Binding a helical face of a DUF6973 domain with a nanobody

This site poses a problem of mixed chemistry: hydrophobic and acidic side chains share one helical face, with polar loop residues alongside. A binder has to cover the greasy part without stripping nearby charges of water and leaving them unpaired. The target was a DUF6973 domain-containing protein from Pseudomonadota, and the binder was a nanobody. All structures and binding outcomes here were predicted from modeled complexes, not measured.

Target: MDFVIKGLLTNLTPSEKIFLISHPSHVTTIRDNANTASREAHRRFARNGLYNGVGDAFRHCYWSAMLARDIGVENATRFTTAHEAYDANPAQERAMDLHNNSVGVAIGEAHPNANDSVLALFCIDALNEEKLMTSLPETGEAY

Starting nanobody: DVQLVESGGGLVQPGGSLRLSCAASESISSKPLMAWYRQGPGEQRELVAVILGGGTAEYADSVKGRFTISRDNAKNMVYLLMSNLRPEDTAVYYCNRNKSGPWGQGTQVTVSS

Modelled complex:
């Protein structure tokens, strides 16, 4: 049981732990999609944008799109919601992340045959069309 | 709503080439992603290729290396250059934006003997 959870799964929320215990067949997919989304966000965006900017919005959209494609809309929504449910997550940041996750889920649902690279471009389009929320400025500037 | 009209299909032998065109009724010079989809006999409509406003493109695995999507924003045109065609490429081809809005009539591509 414990040997399945190494690497990706440190610092999981309680809700994430419950989900993964209940869905062991999805653990590898969730981990691999999270790693792919993180690497692509780093490749496309400046590191500082990944905290509170366009890079973080893209990462949430892309991860959620791949999850919806790979494990279905219900499971993708449940896990990405569980990911945001930690005590130190400010309400505004949580709302931003949940919104961006939902945009990604819709993209993955609409294109179940799309590969990773294609899903990434749909998420870039969502960002360019201002469908993703970037709630915190990179410099700490208010809206 | 943007109206999209596909053209350029036809009958072609295996290994042949075709260029499909998609004419938009409104400007596509801004940023919208444009895409080609296809639907073979008895199949669901599937994504073939996508292109962003700036020209970055990606392809379904089944067509990568054989098909090229391009756009001419000044002419409100999107193109799909198809090379080394195979019988399994036989389908009605459609252009659309992110699978949204009404579908056009499409253009038939038939790759046969």
């Amino acid at each position: 049981m414990d040997f399945v959870i190494k690497g990706l799964l440190t610092n999981l929320t309680p809700s994430e732990k419950i989900f993964l215990i209940s869905h062991p067949s999805h653990v590898t997919t969730i981990r691999d999609n999270a790693n792919t989304a993180s690497r692509e966000a780093h490749r496309r965006f400046a590191r500082n944008g990944l905290y509170n900017g366009v890079g973080d919005a893209f990462r949430h959209c892309y991860w959620s799109a791949m999850l919806a494609r790979d494990i279905g809309v219900e499971n993708a929504t449940r896990f990405t919601t569980a990911h945001e449910a930690y005590d130190a997550n400010p309400a505004q940041e949580r709302a931003m992340d949940l919104h961006n996750n939902s945009v990604g889920v819709a993209i993955g649902e609409a294109h179940p045959n799309a590969n990773d690279s294609v899903l990434a471009l749909f998420c870039i389009d969502a960002l360019n069309e201002e469908k993703l929320m970037t709630s915190l400025p990179e410099t700490g500037e208010a809206y | 709503d943007v109206q999209l009209v596909e053209s350029g299909g036809g009958l072609v032998q295996p290994g042949g080439s075709l260029r499909l065109s998609c004419a938009a009724s409104e400007s596509i010079s801004s940023k919208p992603l444009m895409a080609w989809y296809r639907q073979g006999p008895g199949e669901q409509r599937e994504l073939v290729a996508v292109i962003l406003g700036g020209g970055t493109a990606e392809y379904a695995d089944s067509v990568k290396g054989r098909f090229t999507i391009s756009r001419d924003n000044a002419k409100n045109m999107v193109y799909l250059l198809m090379s080394n065609l195979r019988p399994e490429d036989t389908a009605v081809y459609y252009c659309n934006r992110n699978k949204s809005g009404p579908w056009g009539q499409g253009t038939q591509v038939t790759v046969s003997s």

Numbering is sequential along each chain rather than following an antibody scheme. Mutations were always in the nanobody, and each variant was built on and compared with the running best, initially the starting design.

The first variant was Lys99→Arg in CDR3, where lysine hydrogen-bonded to the backbone of the target's Ala110. It was strongly disfavored by the calculation, and no reliable complex emerged. Arginine keeps the charge, but its broad guanidinium group may have been hard to accommodate there.

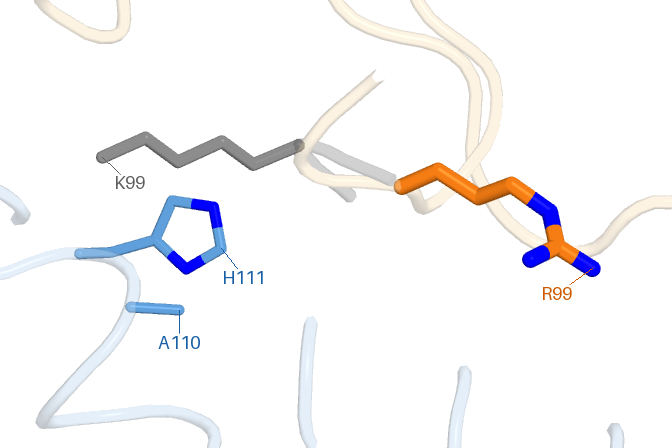
Lys99→Arg overlaid on the earlier pose near Ala110 and His111, with the old side chain gray, the new one orange and target residues blue. Here and below, any dashes link polar atoms that lie close in one sampled model; only those that persist from model to model count as bonds in the text.

Glu58→Asp changed a CDR2 residue lying against the target's Ser117, Val118 and Leu121. The calculation strongly disfavored it and could not place the nanobody with confidence. Losing a methylene probably reduced the packing surface and drew the charge closer to hydrophobic side chains.

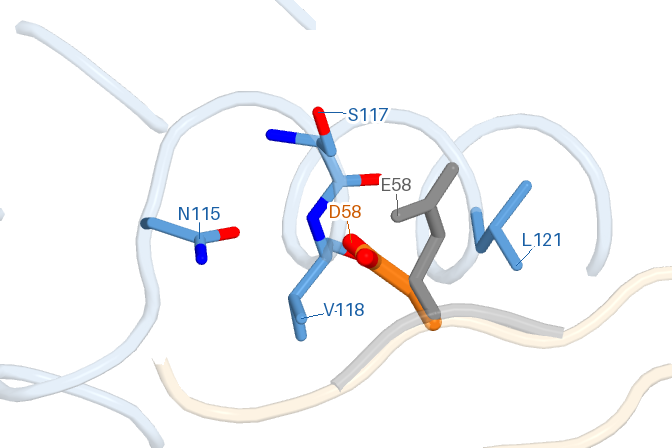
Glu58→Asp overlaid on the earlier pose, with target Asn115, Ser117, Val118 and Leu121.

Leu33→Tyr altered CDR1. The leucine touched the target's Leu121, Phe122 and Asp125, and its backbone hydrogen-bonded to Asp125. This variant was heavily disfavored, with no dependable pose. A rigid aromatic ring may not fit where leucine did.

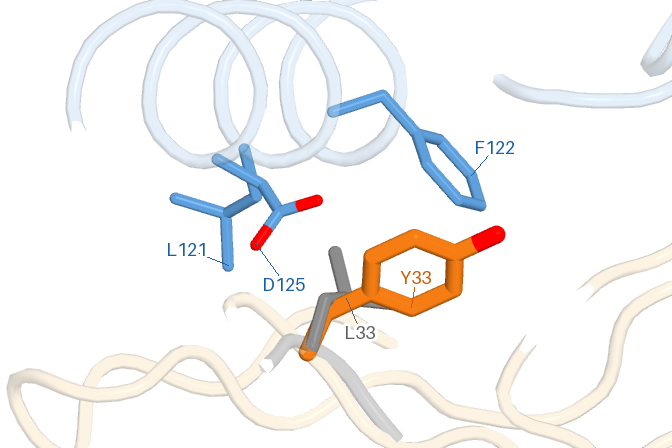
Leu33→Tyr overlaid on the earlier pose, with target Leu121, Phe122 and Asp125.

Leu33→His put a smaller ring in place of the same leucine. It too was strongly disfavored and left the binding mode uncertain. Histidine is flat and polar, plausibly a poor substitute for an aliphatic group against the target's Phe122.

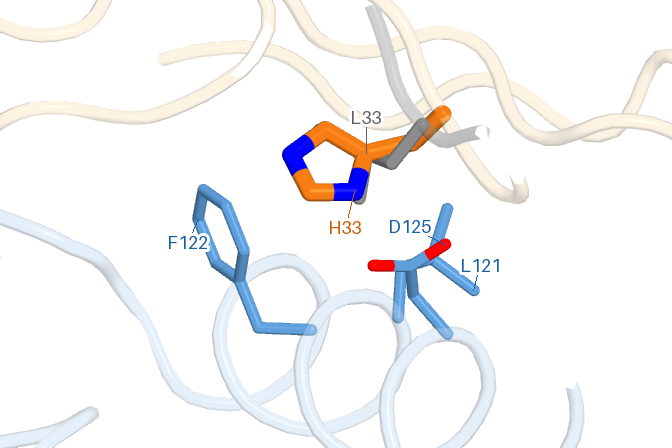
Leu33→His overlaid on the earlier pose, with target Leu121, Phe122 and Asp125.

Tyr59→Val replaced a CDR2 residue whose backbone hydrogen-bonded to the target's Asn115. The calculation disfavored it by a wide margin and found no convincing pose. The contacts do not explain this, since valine can make the same backbone bond, though the tyrosine may have supported the local fold.

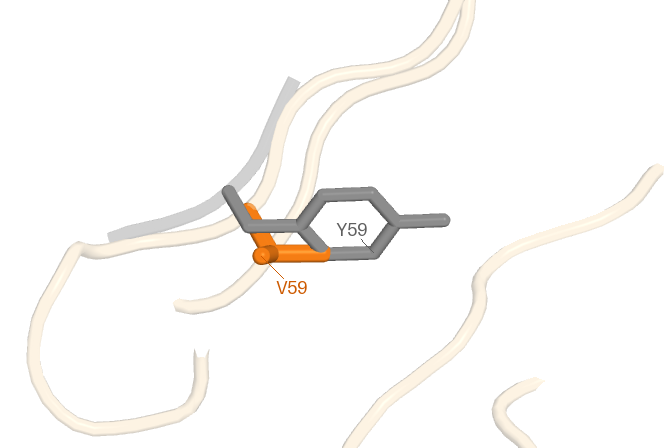
Tyr59→Val overlaid on the earlier pose, with no target residue close enough to draw.

Pro32→Val and Val50→Ile came together. In CDR1, the proline only grazed the target's Asp125 and Glu129, while in CDR2 the valine sat against Val118, Leu121 and Phe122. The pair was strongly disfavored, yielding no reliable complex. Crowding by isoleucine was a possible cause, but this variant alone could not separate the mutations.

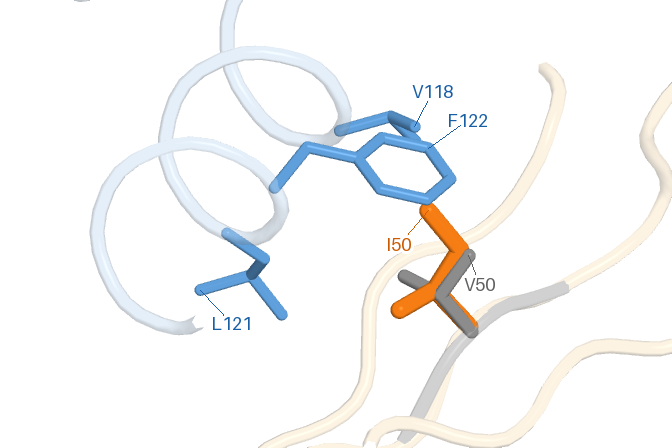
Val50→Ile overlaid on the earlier pose, with target Val118, Leu121 and Phe122.

Arg97→Lys changed a CDR3 residue that formed salt bridges with the target's Asp125 and Glu129, close to the like charge of its Lys131. Strongly disfavored by the calculation, it produced no trustworthy pose. Positive charge alone was apparently insufficient, and arginine's reach and hydrogen-bond geometry may have mattered.

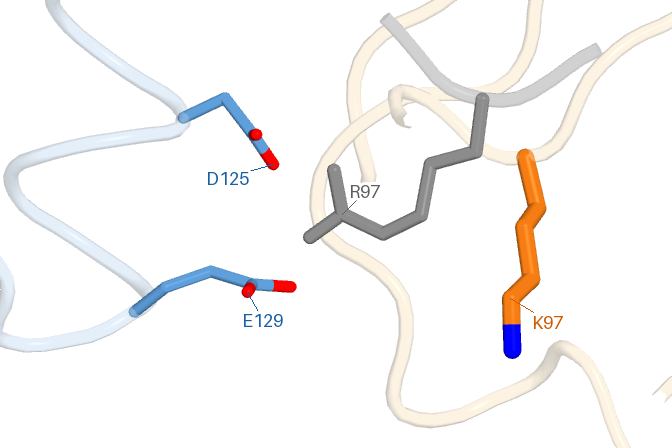
Arg97→Lys overlaid on the earlier pose, with target Asp125 and Glu129.

Glu58→Tyr with Lys99→Ile replaced both the glutamate resting on the target's Ser117, Val118 and Leu121 and the lysine bonded to its Ala110. The combination was heavily disfavored, and the docking was uncertain. Either the large ring or the branched isoleucine could have fitted poorly.

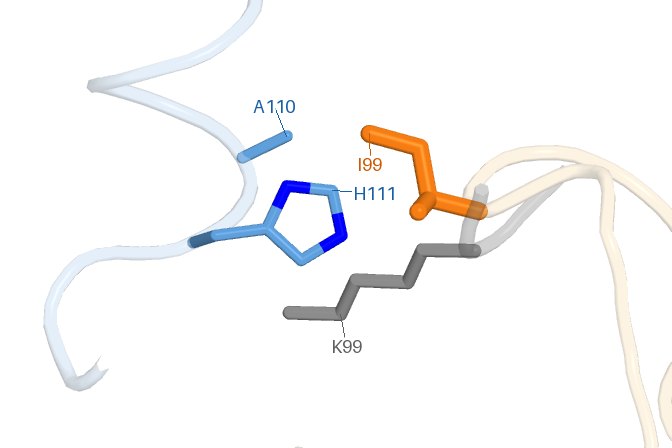
Lys99→Ile overlaid on the earlier pose, with target Ala110 and His111.

Pro32→Val was then tried alone, at the position skimming the target's Asp125 and Glu129. It was favored by the calculation and became the running best. Valine made equally faint contact, but the nanobody's Lys99 now rested against target His111, and its Arg97 lost the salt bridge to Asp125. Removing proline's backbone constraint may have let the loops settle differently. The result also pointed to Val50→Ile as the likely problem in the earlier pair.

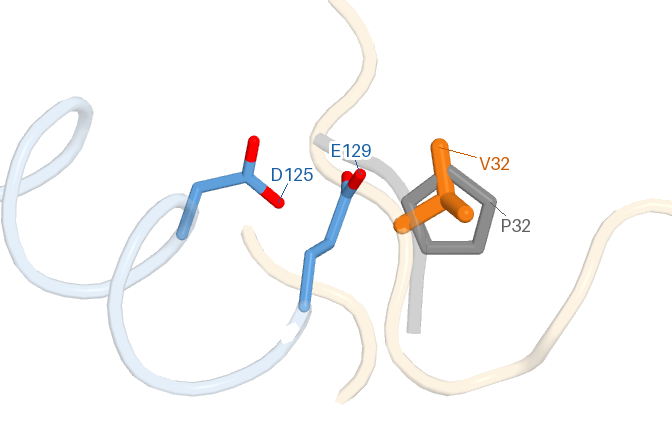
Pro32→Val, with target Asp125 and Glu129.

Asn98→Asp and Lys99→Ala changed neighbors in CDR3. The asparagine touched the target's Phe122, and the lysine lay against Ala110 and His111 while bonding to the Ala110 backbone. The calculation favored the pair, which joined Val32 in the running best. Asp98 made no persistent target contact, Ala99 kept the packing without the hydrogen bond, and the nanobody's Leu33 lost contact with target Leu121. A compact residue may suit position 99, consistent with the arginine and isoleucine variants, but neither mutation could be credited separately.

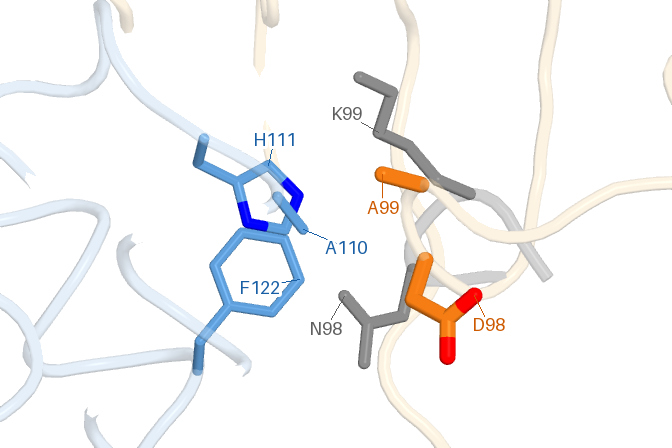
Lys99→Ala and Asn98→Asp, with target Ala110, His111 and Phe122.

Leu52→Phe was combined with Thr56→Ser in CDR2. The leucine covered the target's Leu121, Ile124 and Asp125, and the threonine touched Leu121. This variant was strongly disfavored and had no credible pose. Phenylalanine may have been too bulky, although the lost threonine methyl could also have contributed.

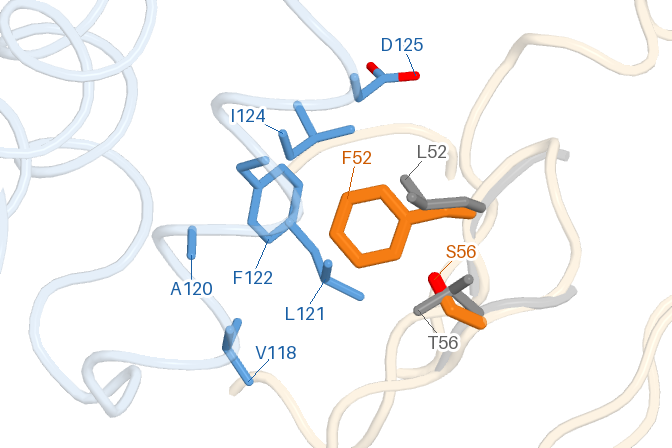
Leu52→Phe and Thr56→Ser overlaid on the earlier pose, with target Val118, Ala120, Leu121, Phe122, Ile124 and Asp125.

Lys31→Arg with Thr56→Ser paired the same threonine change with one in CDR1, where lysine brushed the target's Asp125 and Asn128. The calculation was essentially indifferent, so neither was kept. Arg31 extended its faint contacts to target Glu129 and Glu130, while Ser56 only skimmed Leu121. Serine therefore seemed tolerable, making phenylalanine the likelier problem in the preceding variant.

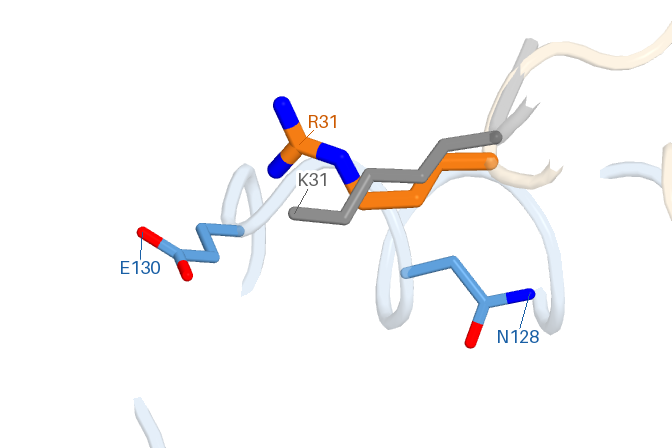
Lys31→Arg, with target Asn128 and Glu130.

Gly54→Ser added a side chain at a CDR2 position with no lasting target contact. The result was about even, and the running best stood. Serine also stayed clear of the target, which probably explains the lack of effect.

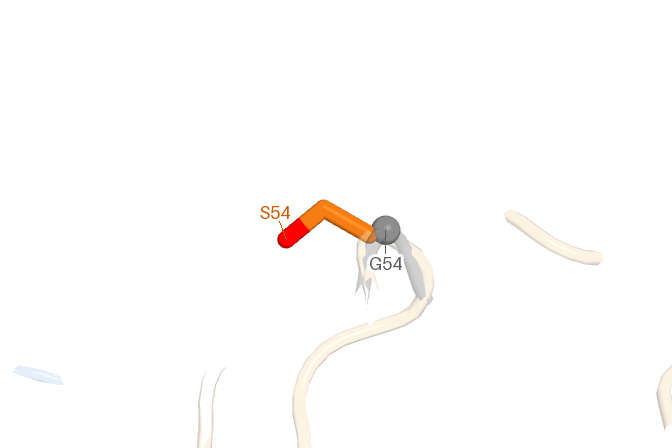
Gly54→Ser, with no target residue close enough to draw.

Ala57→Asn changed a CDR2 residue in marginal contact with the target's Leu121. It was neither favored nor disfavored to any real degree, and was not kept. The contact remained marginal, suggesting that the amide found no useful partner.

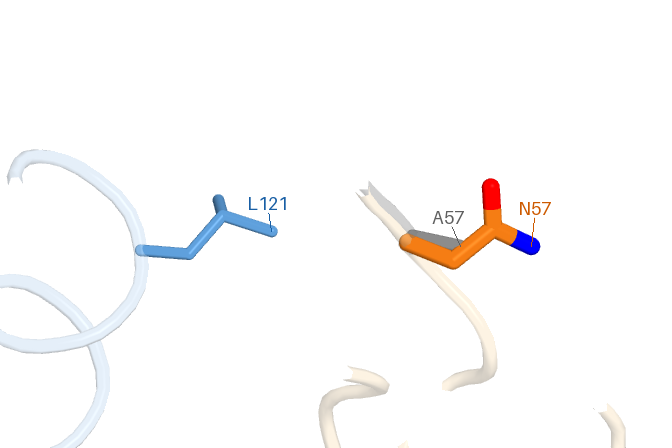
Ala57→Asn, with target Leu121.

Leu52→Ser replaced the leucine over the target's Leu121, Ile124 and Asp125. The calculation strongly disfavored it. Serine made no sustained target contact, although the nanobody's Leu33 regained target Leu121 and its Leu47 formed a backbone hydrogen bond to target Asn113. These gains apparently could not replace the lost hydrophobic cover.

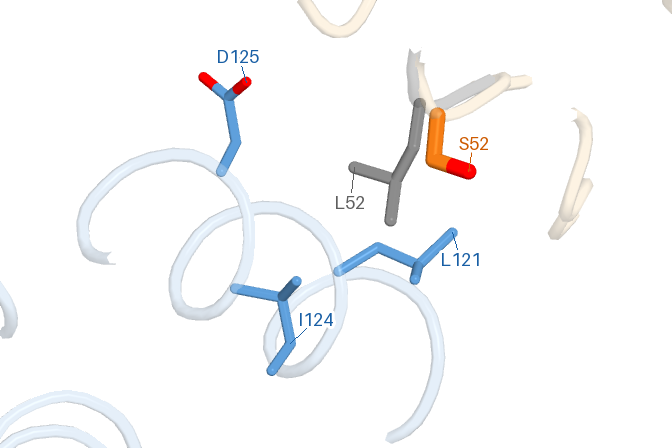
Leu52→Ser, with target Leu121, Ile124 and Asp125.

Arg97→Asn replaced the arginine that still formed a salt bridge with the target's Glu129. It was disfavored by a large margin. Asparagine had no stable target contact, and the nanobody's Ala99 lost its contact with target Ala110. Short and neutral, asparagine presumably could not anchor CDR3 as arginine had.

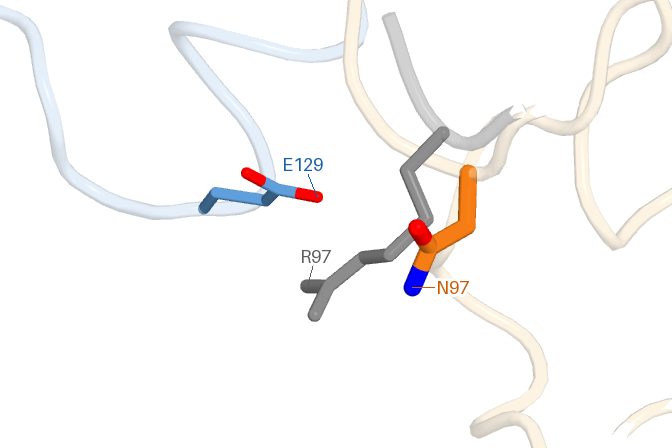
Arg97→Asn, with target Glu129.

Leu33→Thr changed the leucine now resting on the target's Phe122 and Asp125, with its backbone bonded to the latter. The variant was strongly disfavored, and no reliable pose was found. With both smaller and larger replacements faring poorly, leucine's shape and nonpolar character seemed to matter together.

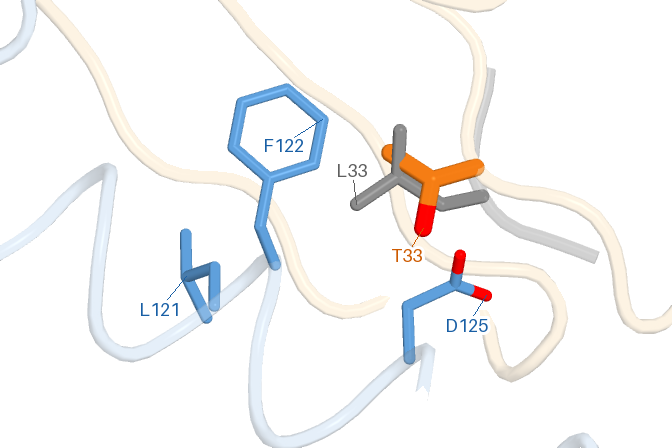
Leu33→Thr, with target Leu121, Phe122 and Asp125.

Val50→Tyr with Tyr59→Thr replaced the valine against the target's Val118, Leu121 and Phe122 and the tyrosine whose backbone bonded to its Asn115. The calculation heavily disfavored the pair and gave no confident placement. Crowding at position 50 or lost support at 59 could each explain this.

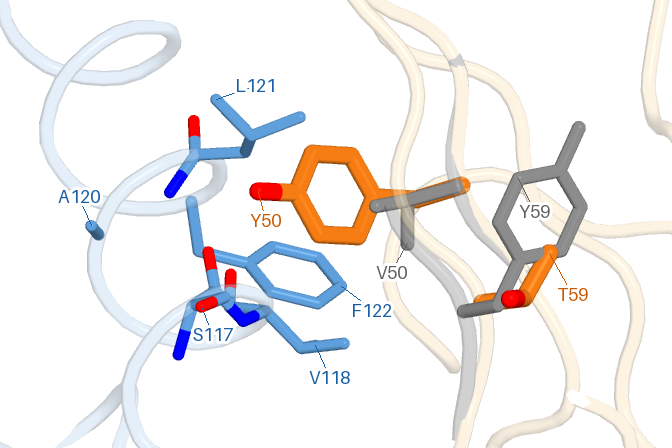
Val50→Tyr and Tyr59→Thr overlaid on the earlier pose, with target Ser117, Val118, Ala120, Leu121 and Phe122.

The best design overall carried Pro32→Val, Asn98→Asp and Lys99→Ala. The calculation strongly favored it over the start and modeled its interface with confidence.

Final nanobody: DVQLVESGGGLVQPGGSLRLSCAASESISSKVLMAWYRQGPGEQRELVAVILGGGTAEYADSVKGRFTISRDNAKNMVYLLMSNLRPEDTAVYYCNRDASGPWGQGTQVTVSS

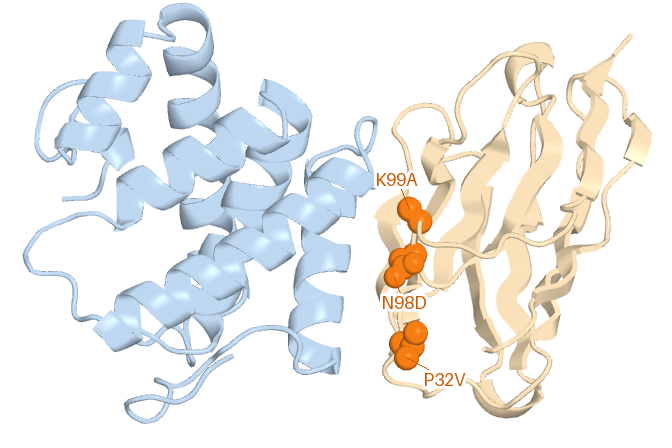
The final complex, with the target pale blue, the nanobody pale orange and side chains that differ from the start as orange spheres.

For this target, the predictions favor moderately sized aliphatic side chains over the hydrophobic patch of Val118, Leu121, Phe122 and Ile124, supplied by the nanobody's Leu33, Leu47, Val50 and Leu52, with full-length Glu58 alongside. At the edges, they favor Arg97 paired with target Glu129 and an intact Tyr59, whose backbone bonds to target Asn115. The nanobody's framework residues Tyr37 and Asp61 hydrogen-bonded to target His111 and Asn115, respectively, but were never varied.

The predictions also favor valine over proline at nanobody position 32 and, as a pair, Asp98 with a small Ala99 against target Ala110 and His111. They argue against rings or small polar residues in place of the contacting leucines, probably against enlarging Val50, and against assuming that a conservative swap such as Glu58→Asp, Arg97→Lys or Lys99→Arg will be harmless.